User: What surface does this minibinder cover on its target, an acyl-CoA thioester hydrolase from Opitutae?

Target: MIRSETDIRVRYAETDAMGFVHHANYLIWFELARIEMLDALDMPYQKMEEQGYLLPVLKAELNYKQAAYFDDRLKVFCYVKEKPKVRIVIEYEVFRGATMLCSGSTEHAFINREGQPVRPVKSVMESFAQAIDSN

Starting binder: GIYEFDEPNADLYLDGRIIRAPARVIIRIDPDDDGNAVTITTTLYYRDPELGFLMALTIRERFEFN

Predicted structure:
Amino acid sequence: MIRSETDIRVRYAETDAMGFVHHANYLIWFELARIEMLDALDMPYQKMEEQGYLLPVLKAELNYKQAAYFDDRLKVFCYVKEKPKVRIVIEYEVFRGATMLCSGSTEHAFINREGQPVRPVKSVMESFAQAIDSN
Amino acid sequence: GIYEFDEPNADLYLDGRIIRAPARVIIRIDPDDDGNAVTITTTLYYRDPELGFLMALTIRERFEFN
Repeated sequence: MIRSETDIRVRYAETDAMGFVHHANYLIWFELARIEMLDALDMPYQKMEEQGYLLPVLKAELNYKQAAYFDDRLKVFCYVKEKPKVRIVIEYEVFRGATMLCSGSTEHAFINREGQPVRPVKSVMESFAQAIDSN
Repeated sequence: GIYEFDEPNADLYLDGRIIRAPARVIIRIDPDDDGNAVTITTTLYYRDPELGFLMALTIRERFEFN
């Protein structure tokens, strides 16, 4: 499987007046972790967009377990366990030390600039498959 | 419960893009049978202003009470 890890330090802008992280920030943290994973695979969003492909989110699932607070030091884990076909599913876990604060997933499709679903670029599919098999 | 409404100025900050568009929003609120959690499912239907196509996004959030 593909596994990636991203460090987050919670900022004031991410908290409400009570000092709690607003839940919408978890999707932003998932996105950051996803971007870093794709960069590490040499498939950054910018490269795909230059080739005429977009990778929109179609579905997201989040399970909020415990609150996060300003200045928390978090680890966001990002996993791809299944070889993608028409869609890719990415899984996430957010930890403060040994405590899981959130788990979730996102489901994406490849589309062209005309908004049509397309088969993933062959080189991208092979990169995902090779990375999943080697880990 | 189920709640449906039009949001004339929805902001969507996903997939490295900021999408600002009118959206039809459907929210379903489902408490767990044992009362320890609630699940909120939000479906947004919007026309992507750059692509011009009707898109759907479903977000499911489960909140545990502690």

Advisor: It covers an exposed strand, target Leu58 to Tyr64, and the neighbouring helices and loops. The binder's sixth strand pairs with it through backbone hydrogen bonds, while a binder loop reaches target Glu31 and Tyr45. All structures and binding outcomes here are computed, with no experiment behind them. Each mutant is built on and compared with the baseline, the best design so far.

User: What does A56L do?

Advisor: Predicted binding is unchanged. Binder Ala56, in the sixth strand, grazes target Leu58, and the larger leucine only brushes that residue and Val57.

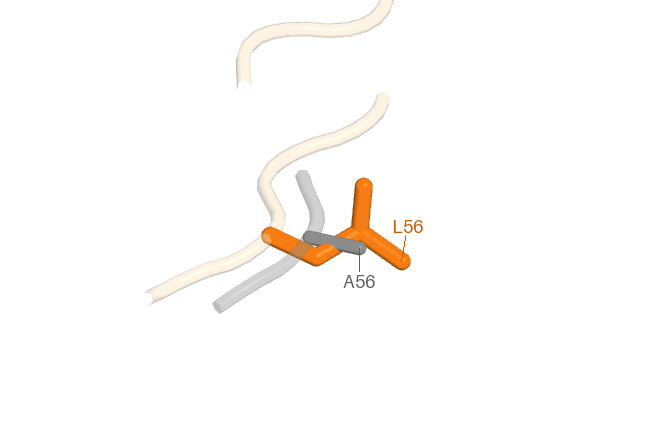
The A56L site, with no target residue near enough to draw; close-ups show old side chains in gray, new ones in orange and target residues in blue. The close-ups each come from a single predicted structure, whose polar contacts are dashed; the text counts only contacts that most of the models share.

User: What about L14M with R17A?

Advisor: This mutant ranks about the same. In the binder's second strand, methionine at 14 stays at the fringe of the interface, like leucine. In the third, Ala17 gains a backbone hydrogen bond to target Glu31 as binder Asp15 loses one, possibly an even trade.

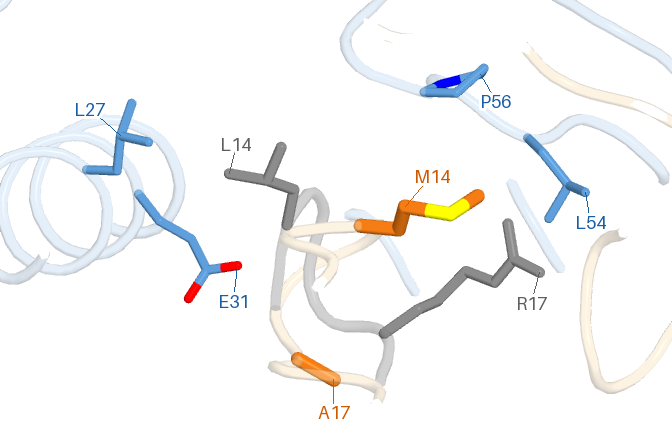
L14M and R17A with target Leu27, Glu31, Leu54 and Pro56.

User: And G16V, L57V and F63Y together?

Advisor: Computed binding drops sharply. Binder Gly16 had bonded to target Glu31 through its backbone, while binder Leu57 and Phe63 lay along the paired strand. The mutant cannot be placed reliably, so its contacts are unknown. Valine might distort a loop that needs glycine's flexibility, but no mutation is isolated.

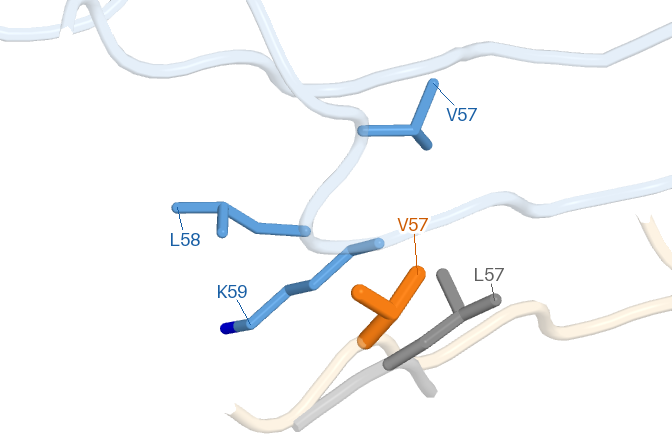
L57V laid onto the baseline pose, with target Val57, Leu58 and Lys59.

User: How does F53N fare?

Advisor: Predicted binding holds steady. Binder Phe53, in the sixth strand, rests against target loop residues Glu114 and Gly115. Asparagine stays against Gly115 and hydrogen-bonds to its backbone, which may compensate for the missing ring.

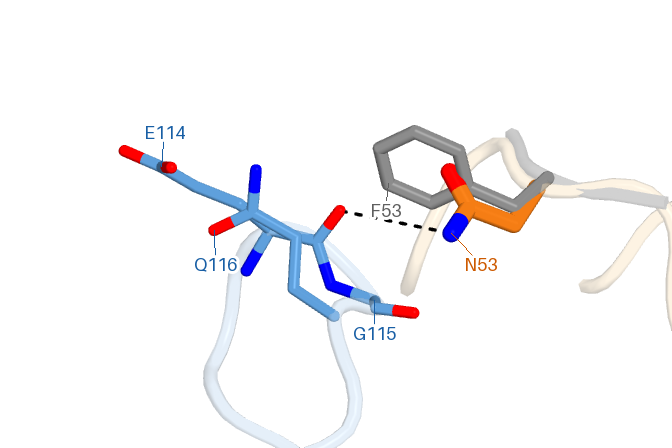
F53N with target Glu114, Gly115 and Gln116.

User: What about F53A with E61V?

Advisor: The pair is predicted to diminish binding. Binder Ala53 loses hold of the target loop. Further along the strand, binder Val61 touches target His23 and Leu62 but lacks glutamate's hydrogen bond to Tyr64. Either loss could matter.

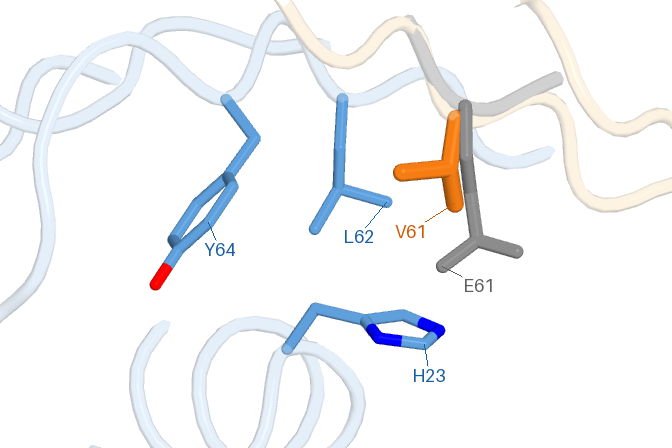
E61V with target His23, Leu62 and Tyr64.

User: What happens with L51M, L57M and F63Y?

Advisor: The ranking stays level. The methionines sit more loosely than the leucines did, loop position 51 against target Arg113 and strand position 57 against target Val57 and Leu58. Binder Tyr63 preserves the aromatic packing with target His23 and Tyr64, and binder Tyr13 picks up target Ile28. F63Y alone therefore seems unlikely to explain the earlier sharp drop.

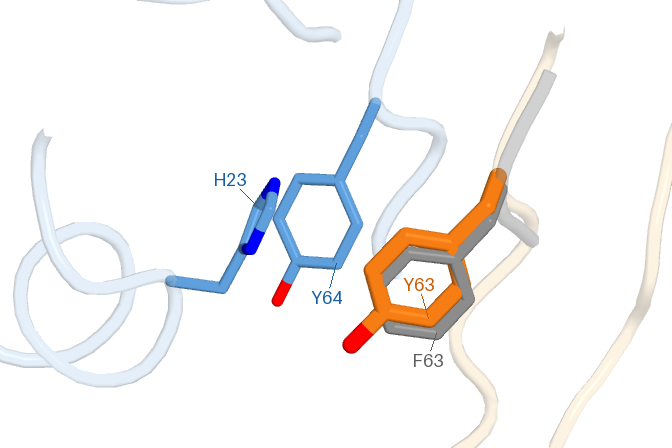
F63Y with target His23 and Tyr64.

User: And E61V alone?

Advisor: Predicted binding is reduced, so this mutation is costly even without F53A. Valine again meets target His23 and Leu62, but that apparently cannot replace glutamate's packing and hydrogen bond with target Tyr64.

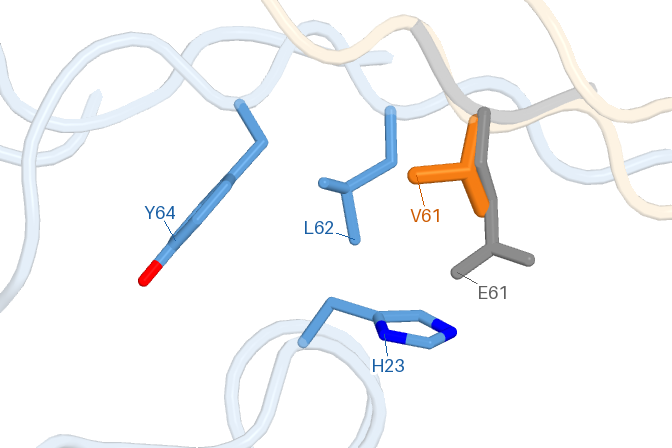
E61V beside target His23, Leu62 and Tyr64.

User: What does D15H do?

Advisor: Computed binding goes up, and this mutant becomes the baseline. In the binder loop, aspartate had hydrogen-bonded to target Glu31 and Tyr45, whereas histidine leans on target Leu54. Binder Arg17 takes over Gly16's backbone bond to target Glu31, and binder Tyr13 and Ile18 gain packing with target Leu27 and Ile28. Removing a negative charge near target Glu31 and Glu49 plausibly helps.

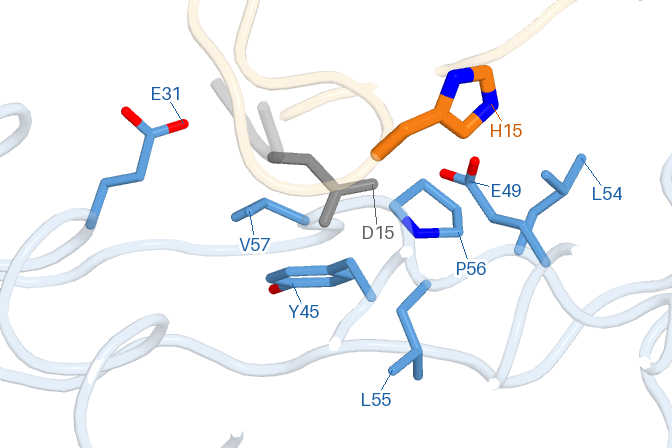
D15H with target Glu31, Tyr45, Glu49 and Leu54.

User: How about E61K?

Advisor: It ranks lower. Lysine still lies against target Tyr64 but loses the hydrogen bond and the contact with target Leu62. The pose shifts, moving binder His15 from target Leu54 to Pro56. Together with valine's result, this suggests the position needs a hydrogen-bond acceptor.

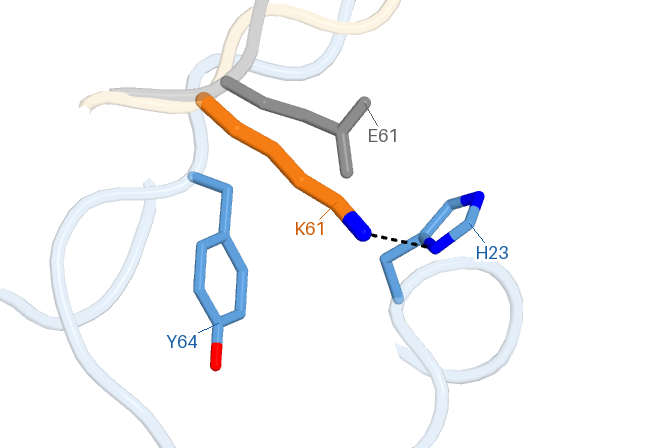
E61K with target His23 and Tyr64, the old binder laid onto the new pose.

User: What about Y13R with D48L?

Advisor: Predicted binding is improved, and both mutations join the baseline. In the second strand, binder Tyr13 had touched target Leu27 and Val57; arginine lies against target Ile28 and forms a salt bridge with Glu31. Binder His15 gains a hydrogen bond to target Glu49, although binder Arg17 loses its backbone bond to target Glu31. Position 48, in the binder's fifth strand, has no stable contact before or after, so arginine is the likelier contributor, though it is not isolated.

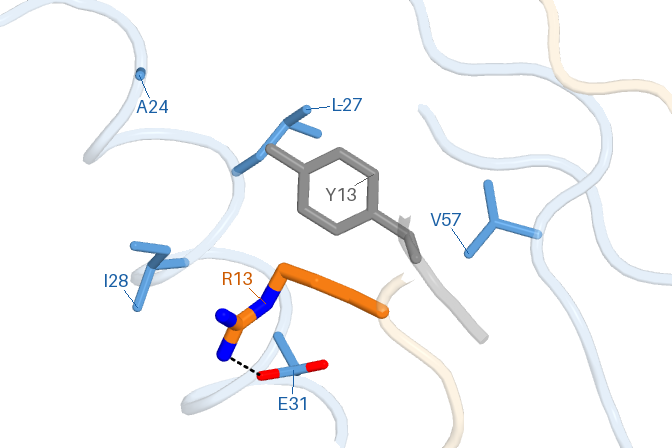
Y13R with target Leu27, Ile28, Glu31 and Val57.

User: And L57F, I59M and E64D?

Advisor: Computed binding goes down. All three sit in the binder's sixth strand. Phe57 covers more of the target strand, but Met59 leaves target Leu27 and Ala60 for Leu62, and the shorter binder Asp64 loses the salt bridge to target Lys65. Their individual effects cannot be separated.

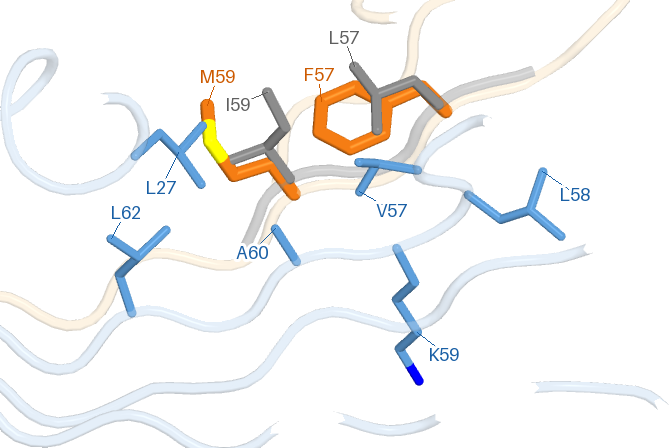
L57F and I59M with target Leu27, Val57, Leu58, Ala60 and Leu62.

User: What does H15G do?

Advisor: Predicted binding is about the same, so histidine stays. Glycine gives up close packing with target Tyr45, Glu49, Leu54 and Leu55, plus hydrogen bonds to Glu49 and the Leu55 backbone. The contacts do not explain this tolerance, but it fits the idea that D15H helped mainly by removing aspartate.

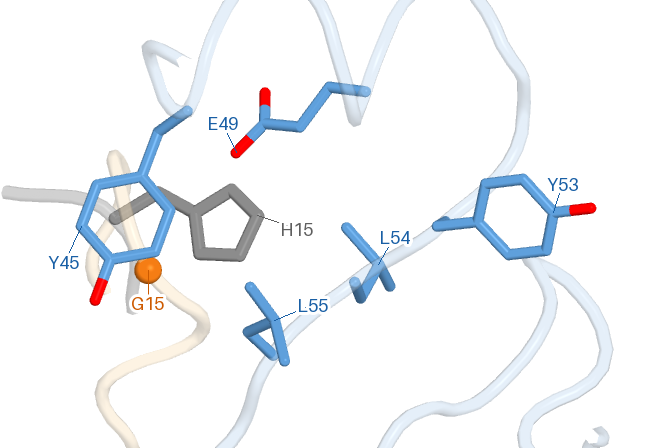
H15G with target Tyr45, Glu49, Leu54 and Leu55.

User: How does I59T fare?

Advisor: It ranks far lower. From the middle of the sixth strand, binder Ile59 spans target Ala60 and the helix residue Leu27. The smaller, polar threonine reaches only Ala60. The methionine mutant also lost Leu27, so hydrophobic contact with that helix appears important.

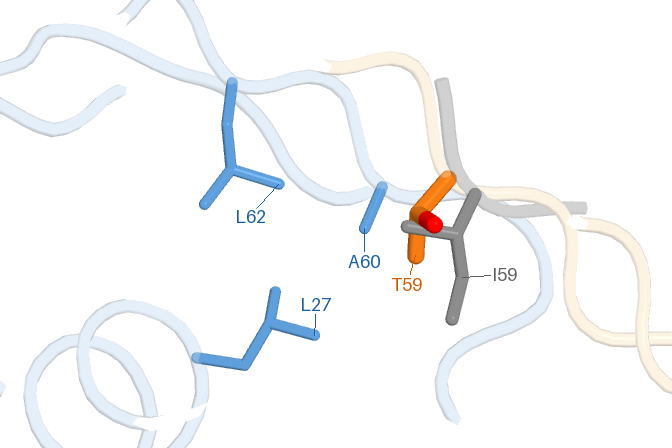
I59T with target Leu27, Ala60 and Leu62.

User: What about H15I with T58V?

Advisor: Predicted binding is reduced. Binder Ile15 settles against target Arg34, Leu38, Tyr45 and Leu55, without histidine's bond to Glu49. Binder Val58 retains the backbone pairing with target Leu58 and Ala60. Since glycine was tolerated at 15, branched bulk is a likelier problem than the lost bond, though T58V may contribute.

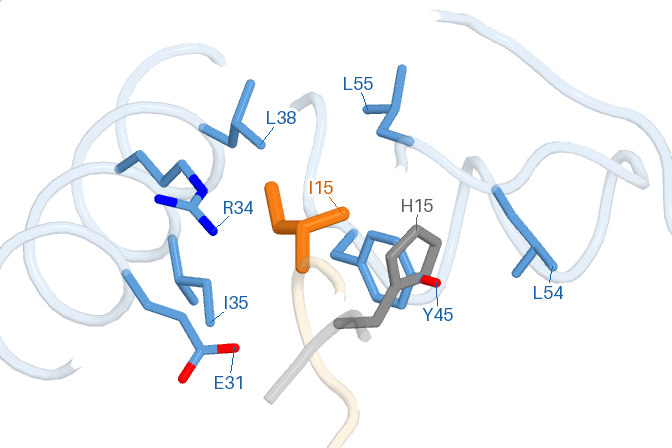
H15I with target Arg34, Leu38, Tyr45 and Leu55.

User: And R13I with F53L?

Advisor: This combination is predicted to diminish binding. Binder Ile13 cannot form the salt bridge to target Glu31, and binder Leu53 only skims target Gly115, where phenylalanine also covered Ile111 and Glu114. The binder loop loses hydrogen bonds to target Glu31 and Glu49 as well. Either mutation could be responsible.

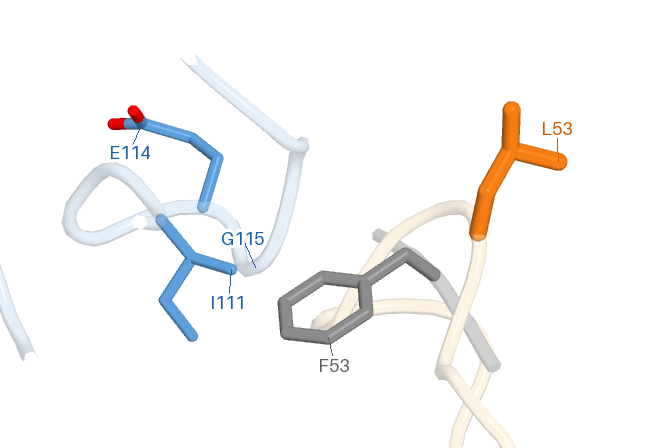
F53L with target Ile111, Glu114 and Gly115.

User: What happens with R13A and T58M?

Advisor: The mutant ranks lower. Binder Met58 keeps the strand pairing and adds contact with target Lys59, but binder Ala13 reaches neither target Ile28 nor Glu31. The same loop hydrogen bonds disappear again, suggesting that binder Arg13 helps position the loop, although neither mutant isolates it.

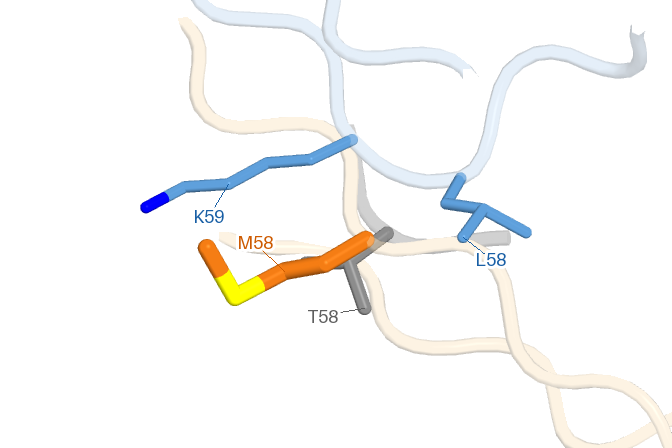
T58M with target Leu58 and Lys59.

User: How about R17K, R60V and N66D?

Advisor: These are predicted to boost binding, and all three enter the baseline. Binder Lys17 keeps arginine's salt bridge to target Glu49. Binder Val60 preserves the backbone bonds to target Ala60 and Leu62 and adds packing against target Glu61. At the binder's tail, Asp66 loses a faint contact with target Lys65. Valine's preference for strands may help, but the credit belongs to the set.

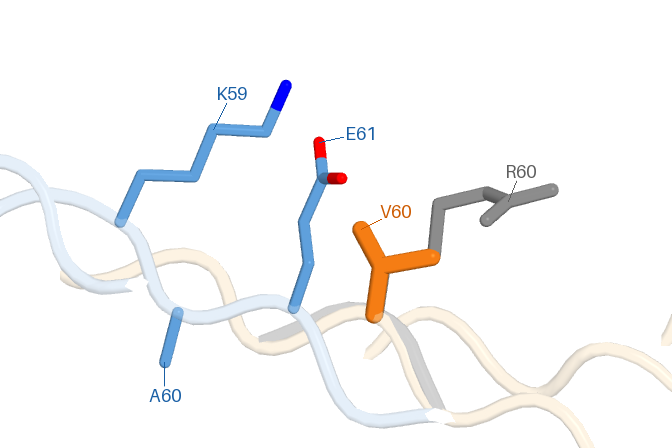
R60V with target Lys59, Ala60 and Glu61.

User: What do R13Q, L57Y and F63D do?

Advisor: Computed binding falls steeply. Binder Gln13 offers target Glu31 a hydrogen bond in place of a salt bridge, and binder Asp63 loses the ring's packing with target His23 and Tyr64. Binder Tyr57 extends to target Lys59 and Ala60, while binder Ile59 loses target Leu27 and binder Lys17 loses its salt bridge. Several of these changes probably add up.

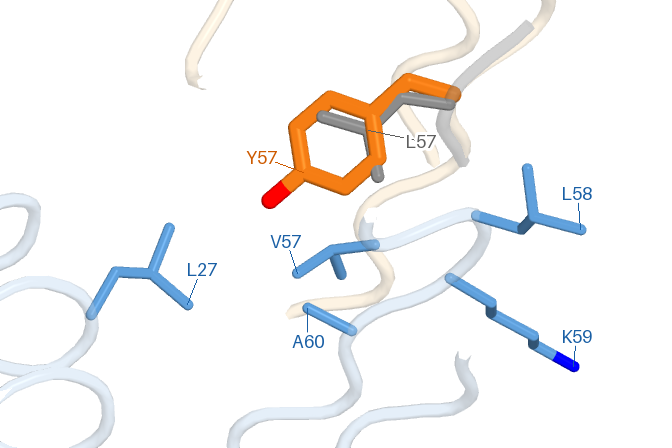
L57Y with target Leu27, Val57, Leu58, Lys59 and Ala60.

User: And F53T?

Advisor: Predicted binding is greatly reduced. Threonine has no lasting contact where phenylalanine covered target Ile111, Glu114 and Gly115, and binder Arg13 and His15 lose some packing too. Asparagine, tolerated on an earlier baseline, still held Gly115, so engaging this loop may matter more than being aromatic.

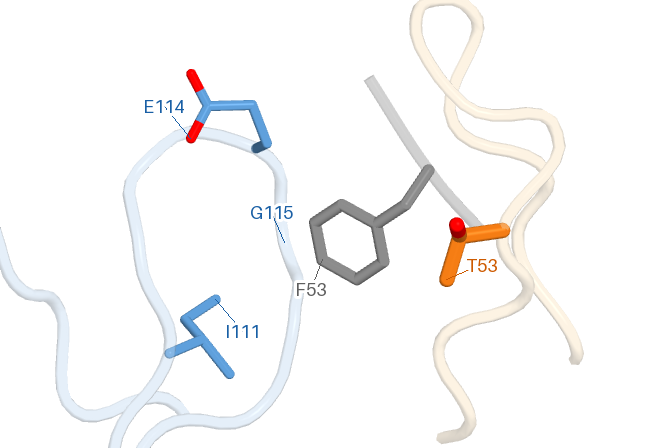
F53T with target Ile111, Glu114 and Gly115.

User: Which design ranks highest overall?

Advisor: The one carrying Y13R, D15H, R17K, D48L, R60V and N66D. It ranks far above the start, and its interface is predicted with confidence.

Final binder: GIYEFDEPNADLRLHGKIIRAPARVIIRIDPDDDGNAVTITTTLYYRLPELGFLMALTIVERFEFD

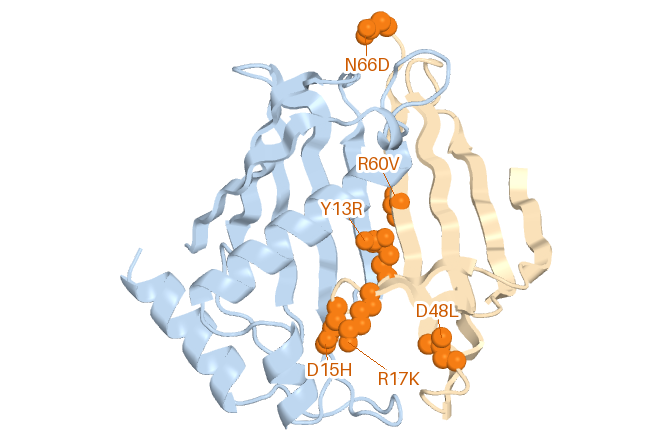
The whole final complex, with the target pale blue, the binder pale orange and side chains that differ from the start as orange spheres.

User: What does this target want from a binder?

Advisor: The predictions favor a strand whose backbone pairs with target Leu58 to Tyr64 through binder positions 58, 60 and 62. Along it, they favor hydrophobic isoleucine at 59 reaching target Leu27, glutamate at 61 accepting a hydrogen bond from target Tyr64, and a residue such as phenylalanine at 53 that holds the target loop around Gly115. An aromatic ring at 63, against target His23 and Tyr64, and valine at 60 also look suitable, though that evidence comes from combined mutations.

Facing the target's acidic Glu31 and Glu49, the predictions favor arginine at binder position 13, with Gly16 and a positive side chain at 17 retained, and either histidine or glycine at 15. They argue against aspartate at 15, threonine at 53 or 59, and valine or lysine at 61. Less certainly, they also discourage branched bulk in the loop at 15 and 16, large rings at 57 and aspartate at 63.